Client: How does this starting nanobody sit on its target, an HTH MarR-type domain-containing protein from Halobacteria?

Target: MAGRPKDVSDDEILQEVALAPGPIVTAPELADRLDMSGTGVNKRLDQLVDDGYLHERQVGANAIVYWLTDEGRVRVAEA

Starting design: EVQLVESGGGVVQPGGSLRLSCVASRITFDLDLVAWYRQTPGNQRDWLATIIDEVLKMYADSVKGRFTVSRDNAKNTVYLQMNSLRPEDTALYYCRDHLNNYWGQGTLVTVSS

The two are predicted to dock like this:
Amino acid sequence: MAGRPKDVSDDEILQEVALAPGPIVTAPELADRLDMSGTGVNKRLDQLVDDGYLHERQVGANAIVYWLTDEGRVRVAEA
Amino acid sequence: EVQLVESGGGVVQPGGSLRLSCVASRITFDLDLVAWYRQTPGNQRDWLATIIDEVLKMYADSVKGRFTVSRDNAKNTVYLQMNSLRPEDTALYYCRDHLNNYWGQGTLVTVSS
């Protein structure tokens, strides 16, 4: 049962947010682009929000959207 | 099936203004996360603006200061106010419900000089 582990860095995640066609992304969009599981990407996004690199906002009943903070933009530019 | 309907396109001179509207085909469908795009022939759709609820608004650098997105909750309608229009703003303009990935058919804006 070994597949290739998903070893996506925080910088890779933040870069995908920065490269999106608009500023707002959803977790399913990122999971697809980064080839990550939904559970995996959700944990990583929560941590990046807690670390101050992403904003989050609940929209409607079941959706959360994310975009870079100023600190997140600086981190992507310096990576 | 829900469809979005754009309206308000037309022909204006450079420096002119237009206001585009975006509504859902069903009156009970909420437009909580709407984005505006435009497209010229042979090109990808370019993102222009996003509004979340009626409060958080974001703009592409190319339109910042000239375009304003807004929402009228009573009418469940999203607007794109376009000022200081330029010939390069000529395009087919689309609204998108980003949460459900519904698109409209587009409304044509022509800035002629």

Consultant: Numbering sequentially along each chain, CDR1's Leu33 rests on the target's loop residue Ile24, and framework Trp47 on target Gly22 and Pro23. In CDR2, Ile52, Leu56 and Met58 together cover target Pro23, Ile24 and the strand residues Arg57, Val59 and Trp67, while Asp53 forms a salt bridge with that arginine. In CDR3, His98 touches target Ile24 and hydrogen-bonds to the helix residue Glu29, and Leu99 meets target Ala63. All structures and changes in binding here are computed, not measured.

Client: Does the version with L56I and L99T bind better than the start?

Consultant: No, predicted binding declines, so the start remains the current lead. Ile56 keeps target Trp67 and adds Arg57, and binder Ile52 also reaches Trp67. But where Leu99 lay against target Ala63, the smaller, polar Thr99 only grazes Val59 and Ala63. That may cost nonpolar contact, though either edit could be responsible.

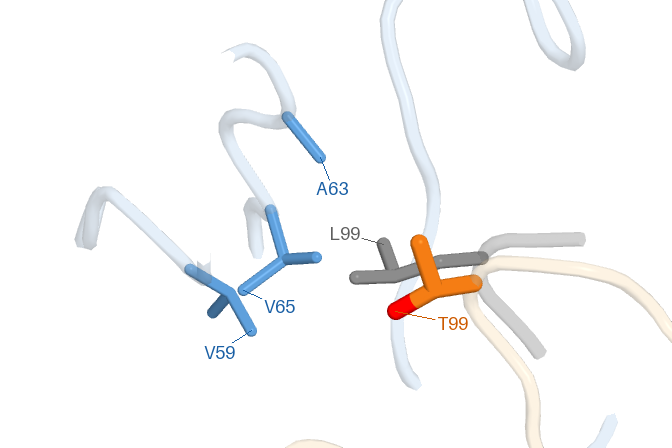
L99T near target Val59, Ala63 and Val65, with the old side chain gray, the new one orange and target residues blue. Only one of the repeated predictions is pictured each time, with dashes for its possible hydrogen bonds; the text counts only contacts that most of the models share.

Client: Consider H98S with L99F. Does it raise, lower or preserve binding?

Consultant: It lowers predicted binding sharply, leaving no reliable pose. Serine may be too short to replace His98 against target Ile24 and Glu29, or phenylalanine too bulky beside Ala63. This design cannot separate the two.

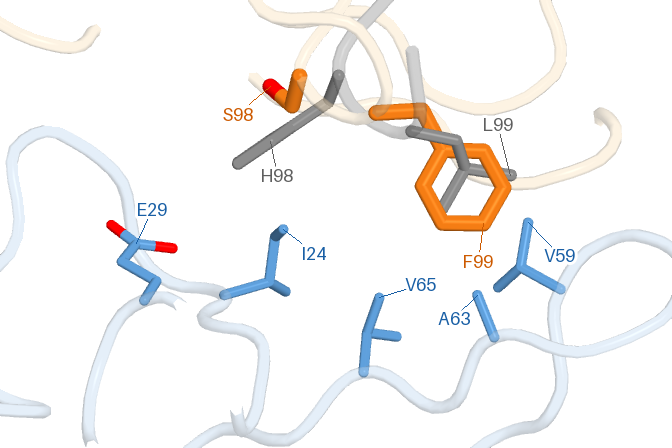
H98S and L99F with target Ile24, Glu29, Val59 and Ala63.

Client: Could M58F give the binder a tighter hold?

Consultant: Yes, the modelled hold is tighter, and this becomes the current lead. Phe58 meets the same target residues as methionine did: Pro23, Ile24 and Trp67. A flat, rigid ring plausibly fits among these nonpolar side chains better than a flexible chain.

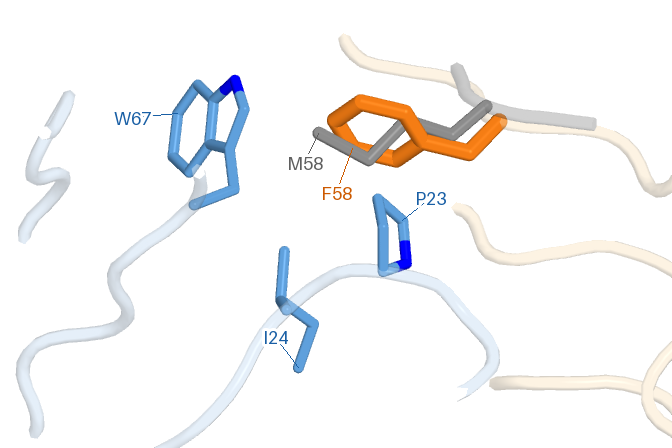
M58F beside target Pro23, Ile24 and Trp67.

Client: How would binding shift if the current lead took on L56A?

Consultant: It is predicted to weaken greatly. Leu56 leans on target Trp67, whereas alanine makes no lasting contact. Binder Asp53 also loses its salt bridge to target Arg57, and binder Leu99 leaves target Val59, suggesting that Leu56 steadies the wider interface.

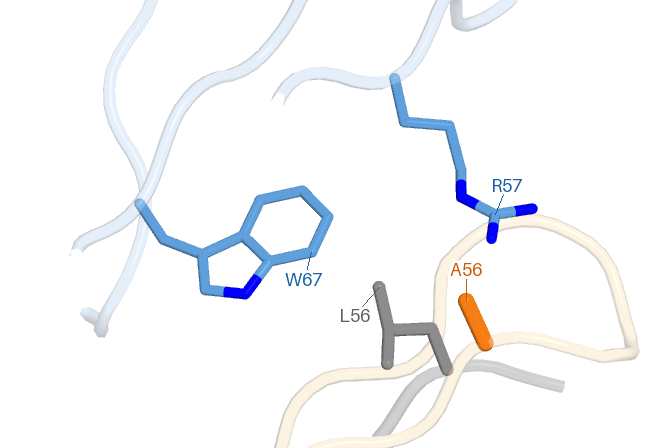
L56A beside target Arg57 and Trp67.

Client: Does the variant with F58M and H98Y still hold on as well?

Consultant: No, it is expected to hold less well. Met58 keeps the same three partners. Tyr98 retains histidine's contacts with target Ile24 and Glu29, adding packing on Glu29 and a hydrogen bond to the Ile24 backbone. Undoing M58F probably hurts, and these extra contacts don't rescue the design; tyrosine's own effect is unresolved.

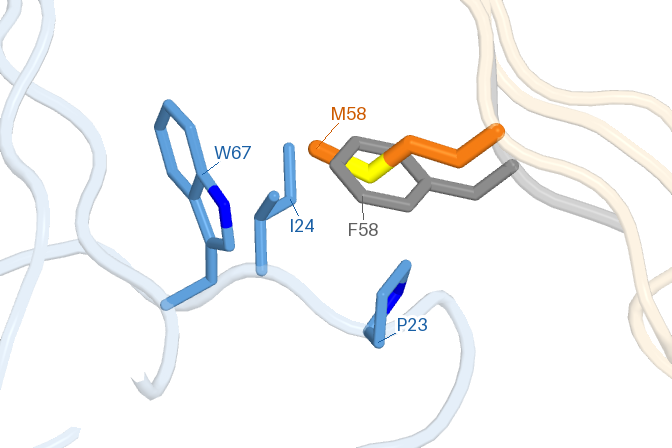
F58M beside target Pro23, Ile24 and Trp67.

Client: Against the current lead, do L33V and V55E improve binding?

Consultant: Yes, predicted binding improves, and both edits carry forward. The shorter Val33 trades target Ile24 for Val59, which binder Ile52 lets go. Position 55, in CDR2, has no stable contact before or after. Binder Trp47 gains a hydrogen bond to the target's Gly22 backbone, Leu56 reaches target Arg57, and binder Arg96 pairs with target Glu29. The binder seems to settle differently, though neither edit is isolated here.

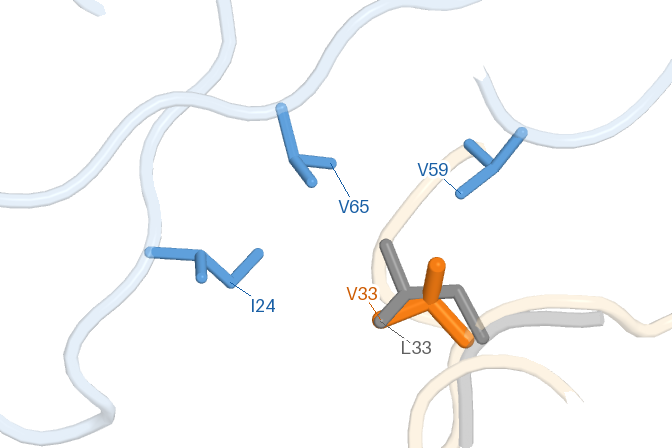
L33V among target Ile24, Val59 and Val65.

Client: Consider T50P with D53L. What happens to binding?

Consultant: It falls steeply in the prediction, with no dependable pose. CDR2's Thr50 had hydrogen-bonded to the target's Gly22 backbone, and Asp53 had paired with target Arg57. Proline cannot donate that bond and may distort the binder's backbone, while leucine has no charge. Either could be enough.

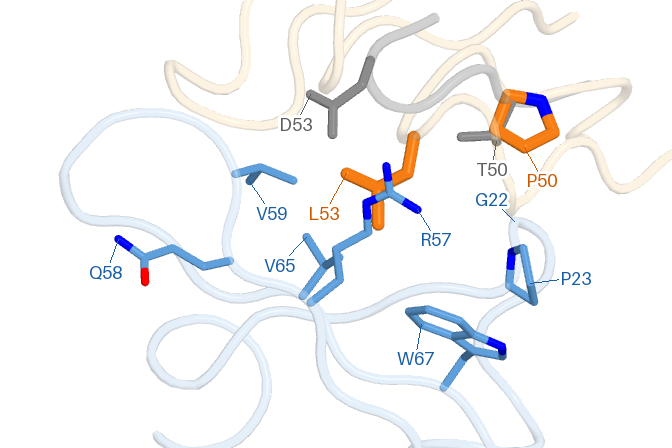
T50P and D53L, laid onto the earlier design's pose, near target Gly22, Pro23 and Arg57.

Client: Could F58Y tighten the hold?

Consultant: No, the computed hold is far looser. Phe58 contacts target Pro23 and Trp67 in the current lead, but tyrosine keeps only Pro23, and binder Trp47 loses its bond to target Gly22. The only addition is a hydroxyl, so this nonpolar site probably lacks room or a partner for it.

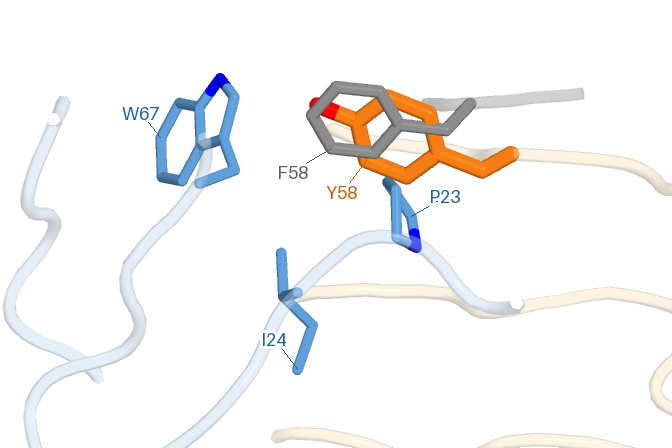
F58Y beside target Pro23, Ile24 and Trp67.

Client: How would binding shift with L31N and I52V?

Consultant: It is predicted to strengthen, making this the current lead. In CDR1, Asn31 rests against the target's loop residue Gly60, where leucine had no consistent contact. Ile52 only brushed target Ile24, Arg57, Val59 and Val65; valine brushes the last three. Binder Trp47 and Thr50 lose their bonds to target Gly22, and Arg96 its salt bridge to target Glu29, so those links appear dispensable. Credit belongs to the pair.

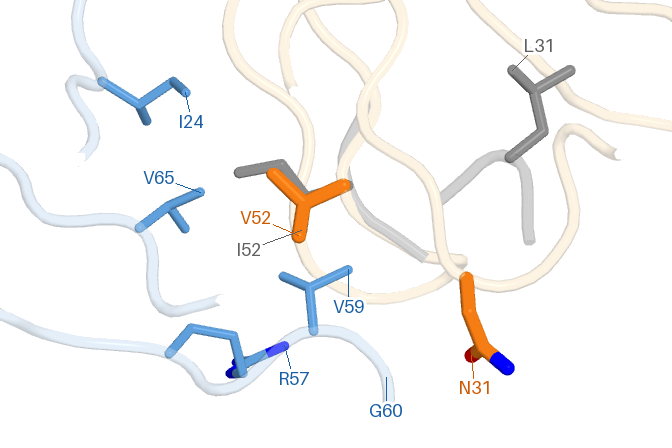
L31N and I52V near target Arg57, Val59, Gly60 and Val65.

Client: Does the variant with F29L and L56V hold on as well as before?

Consultant: No, it holds less well in the model. Binder position 29, in CDR1, stays off the target. Val56 keeps target Trp67 but loses Arg57, even as binder Thr50 regains its bond to target Gly22 and His98 packs against target Glu29. Valine may be too short, although F29L could also disturb its own loop.

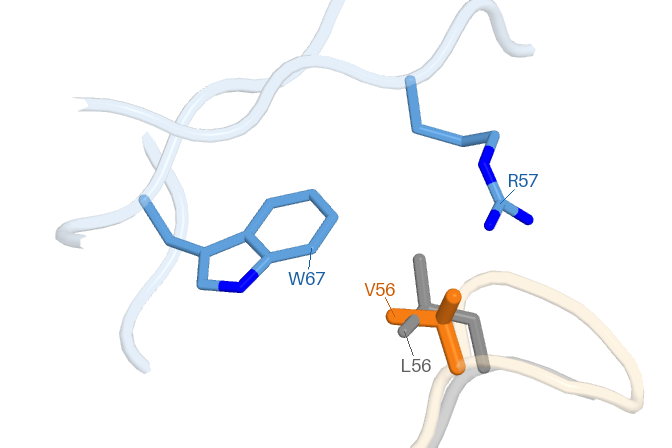
L56V beside target Arg57 and Trp67.

Client: Is binding improved by D30R with L99I?

Consultant: No, predicted binding is on a par, so the current lead stays. CDR1 position 30 makes no steady contact with either charge. Ile99 keeps target Ala63 but gives up leucine's contact with Val59, apparently at little cost.

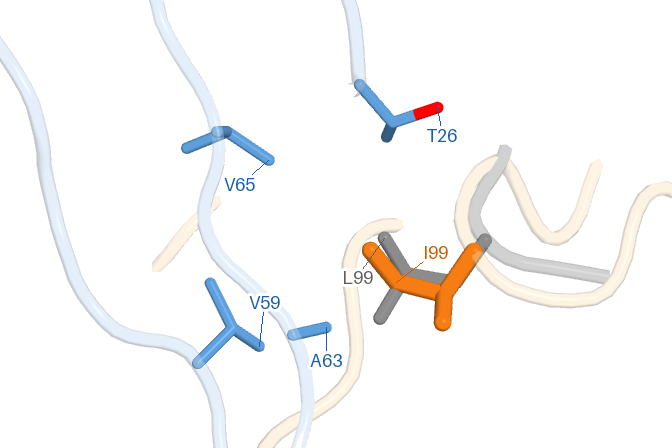
L99I near target Thr26, Val59, Ala63 and Val65.

Client: Consider D32S with L99I. Does it raise, lower or preserve binding?

Consultant: It preserves predicted binding, and neither edit is kept. CDR1 position 32 only skims target Val59 as aspartate or serine, and Ile99 again keeps just Ala63. Both pairings suggest that isoleucine, with leucine's size and nonpolar character, is tolerated.

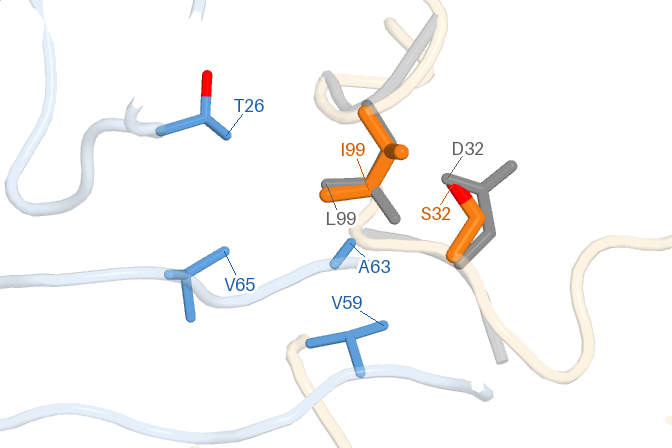
D32S and L99I near target Val59, Ala63 and Val65.

Client: Could V33K and L56W give a tighter hold?

Consultant: No, the predicted hold is much looser, and no convincing pose emerges. Lysine puts a long, charged chain where Val33 met target Val59. Tryptophan puts a large ring where Leu56 fitted against target Arg57 and Trp67. Crowding at either site is plausible.

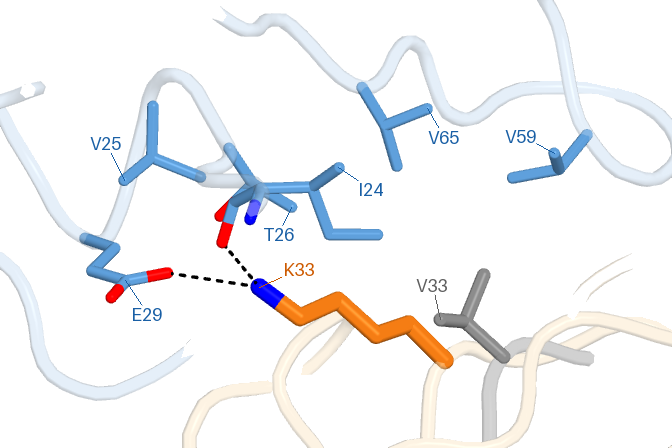
V33K near target Ile24, Glu29, Val59 and Val65.

Client: How would binding shift with T50F and F58Y?

Consultant: It would likely weaken greatly, as the prediction finds no trustworthy pose. Thr50 lightly touched target Pro23 and Ile24, next to where Phe58 packed on both and on Trp67. F58Y already fared badly alone, so the harm cannot be pinned on Phe50, though its bulk may add to it.

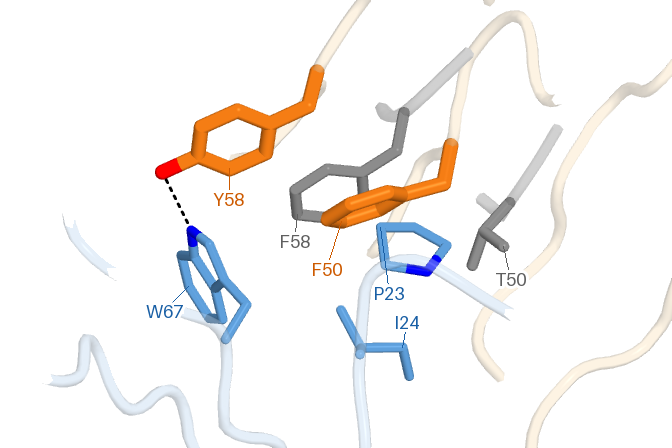
T50F and F58Y beside target Pro23, Ile24 and Trp67.

Client: Does the V33L variant still hold on as well?

Consultant: No, it is computed to hold far less well. Leucine leaves target Val59 and returns to Ile24, and binder Thr50 bonds to target Gly22 again. This lone reversal suggests that valine drove much of the earlier gain with V55E, perhaps because its compact shape lets the binder sit snugly against the target's strand.

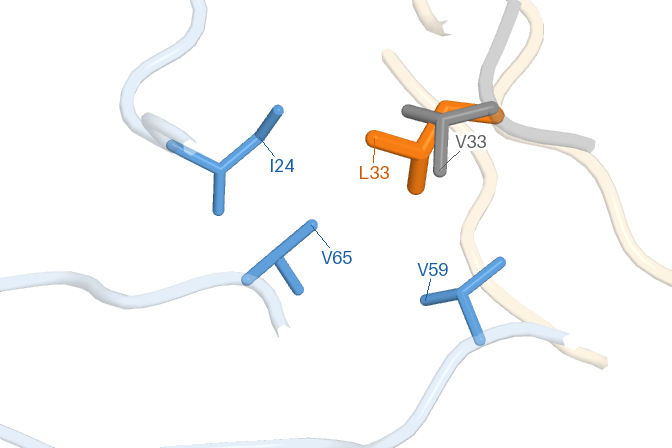
V33L among target Ile24, Val59 and Val65.

Client: Does D53K improve on the current lead?

Consultant: No, predicted binding declines steeply. The salt bridge to target Arg57 disappears, and lysine instead hydrogen-bonds to the target's Gln58 backbone and lies against Val59. Binder Leu56 loses target Arg57, and Leu99 loses target Ala63. The new contacts seem a poor exchange for complementary charge.

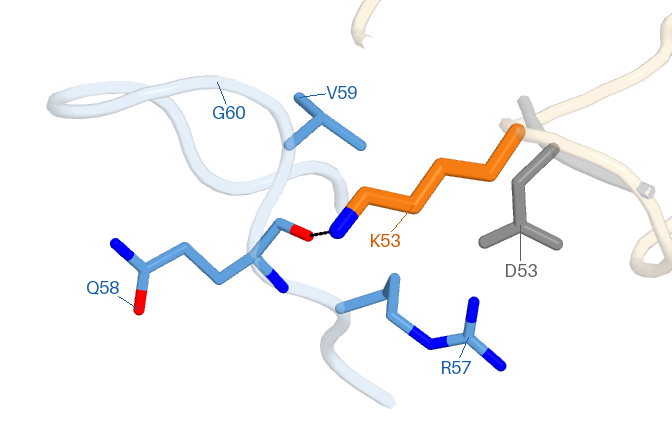
D53K near target Arg57, Gln58 and Val59.

Client: Consider D53N with L99G. Where does that take binding?

Consultant: Much lower, by prediction. Asparagine resembles aspartate but is neutral, and it only grazes target Arg57. Glycine lacks a side chain and scarcely reaches target Val59 and Ala63, which Leu99 covered. Binder Thr50 and Arg96 regain their links to target Gly22 and Glu29 without rescuing the design. Both edits probably contribute.

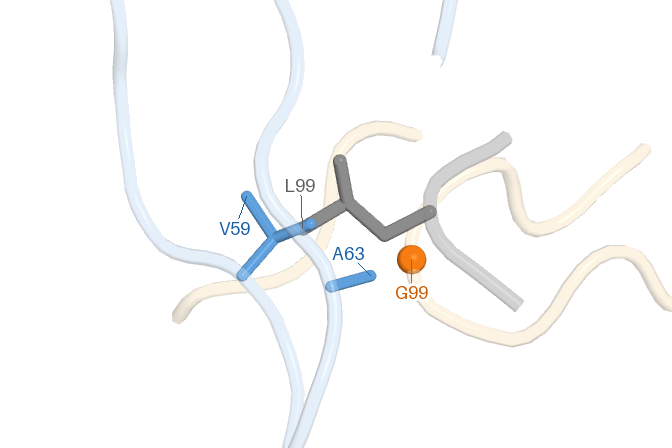
L99G, with the old binder laid onto the new pose, near target Val59 and Ala63.

Client: Which design comes out best overall?

Consultant: The one carrying L31N, L33V, I52V, V55E and M58F. Its predicted binding is far better than the start's, with a confidently modelled interface.

Final design: EVQLVESGGGVVQPGGSLRLSCVASRITFDNDVVAWYRQTPGNQRDWLATIVDEELKFYADSVKGRFTVSRDNAKNTVYLQMNSLRPEDTALYYCRDHLNNYWGQGTLVTVSS

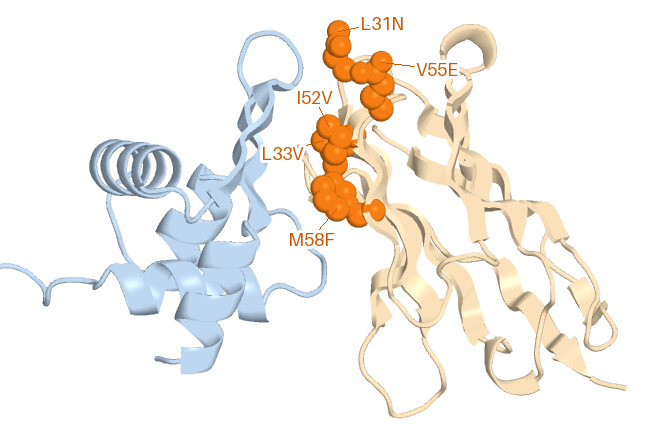
The whole final complex, with the target pale blue, the binder pale orange and side chains that differ from the start as orange spheres.

Client: So what does this target want from a binder?

Consultant: The predictions favor closely fitted nonpolar side chains around one charge pair. Binder Phe58 covers target Pro23, Ile24 and Trp67, and Leu56 spans target Arg57 and Trp67. A compact valine at binder position 33 suits target Val59, and leucine or isoleucine at 99 suits target Ala63. Binder Asp53 supplies the negative charge for target Arg57.

Around these, binder Trp47 lies along target Pro21 to Pro23, His98 contacts target Ile24 and Glu29, and Asn31 meets target Gly60, though their separate contributions are untested. Binder positions 30 and 32 appear tolerant.

The predictions argue against a hydroxyl on the ring at binder position 58, a longer side chain at 33, a smaller one at 56 and a positive charge at 53. With less certainty, because the edits came in pairs, they also disfavor a neutral residue at 53, shrinking 99, tryptophan at 56, and proline or a bulky ring at 50. Extra hydrogen bonds alone do not ensure better predicted binding.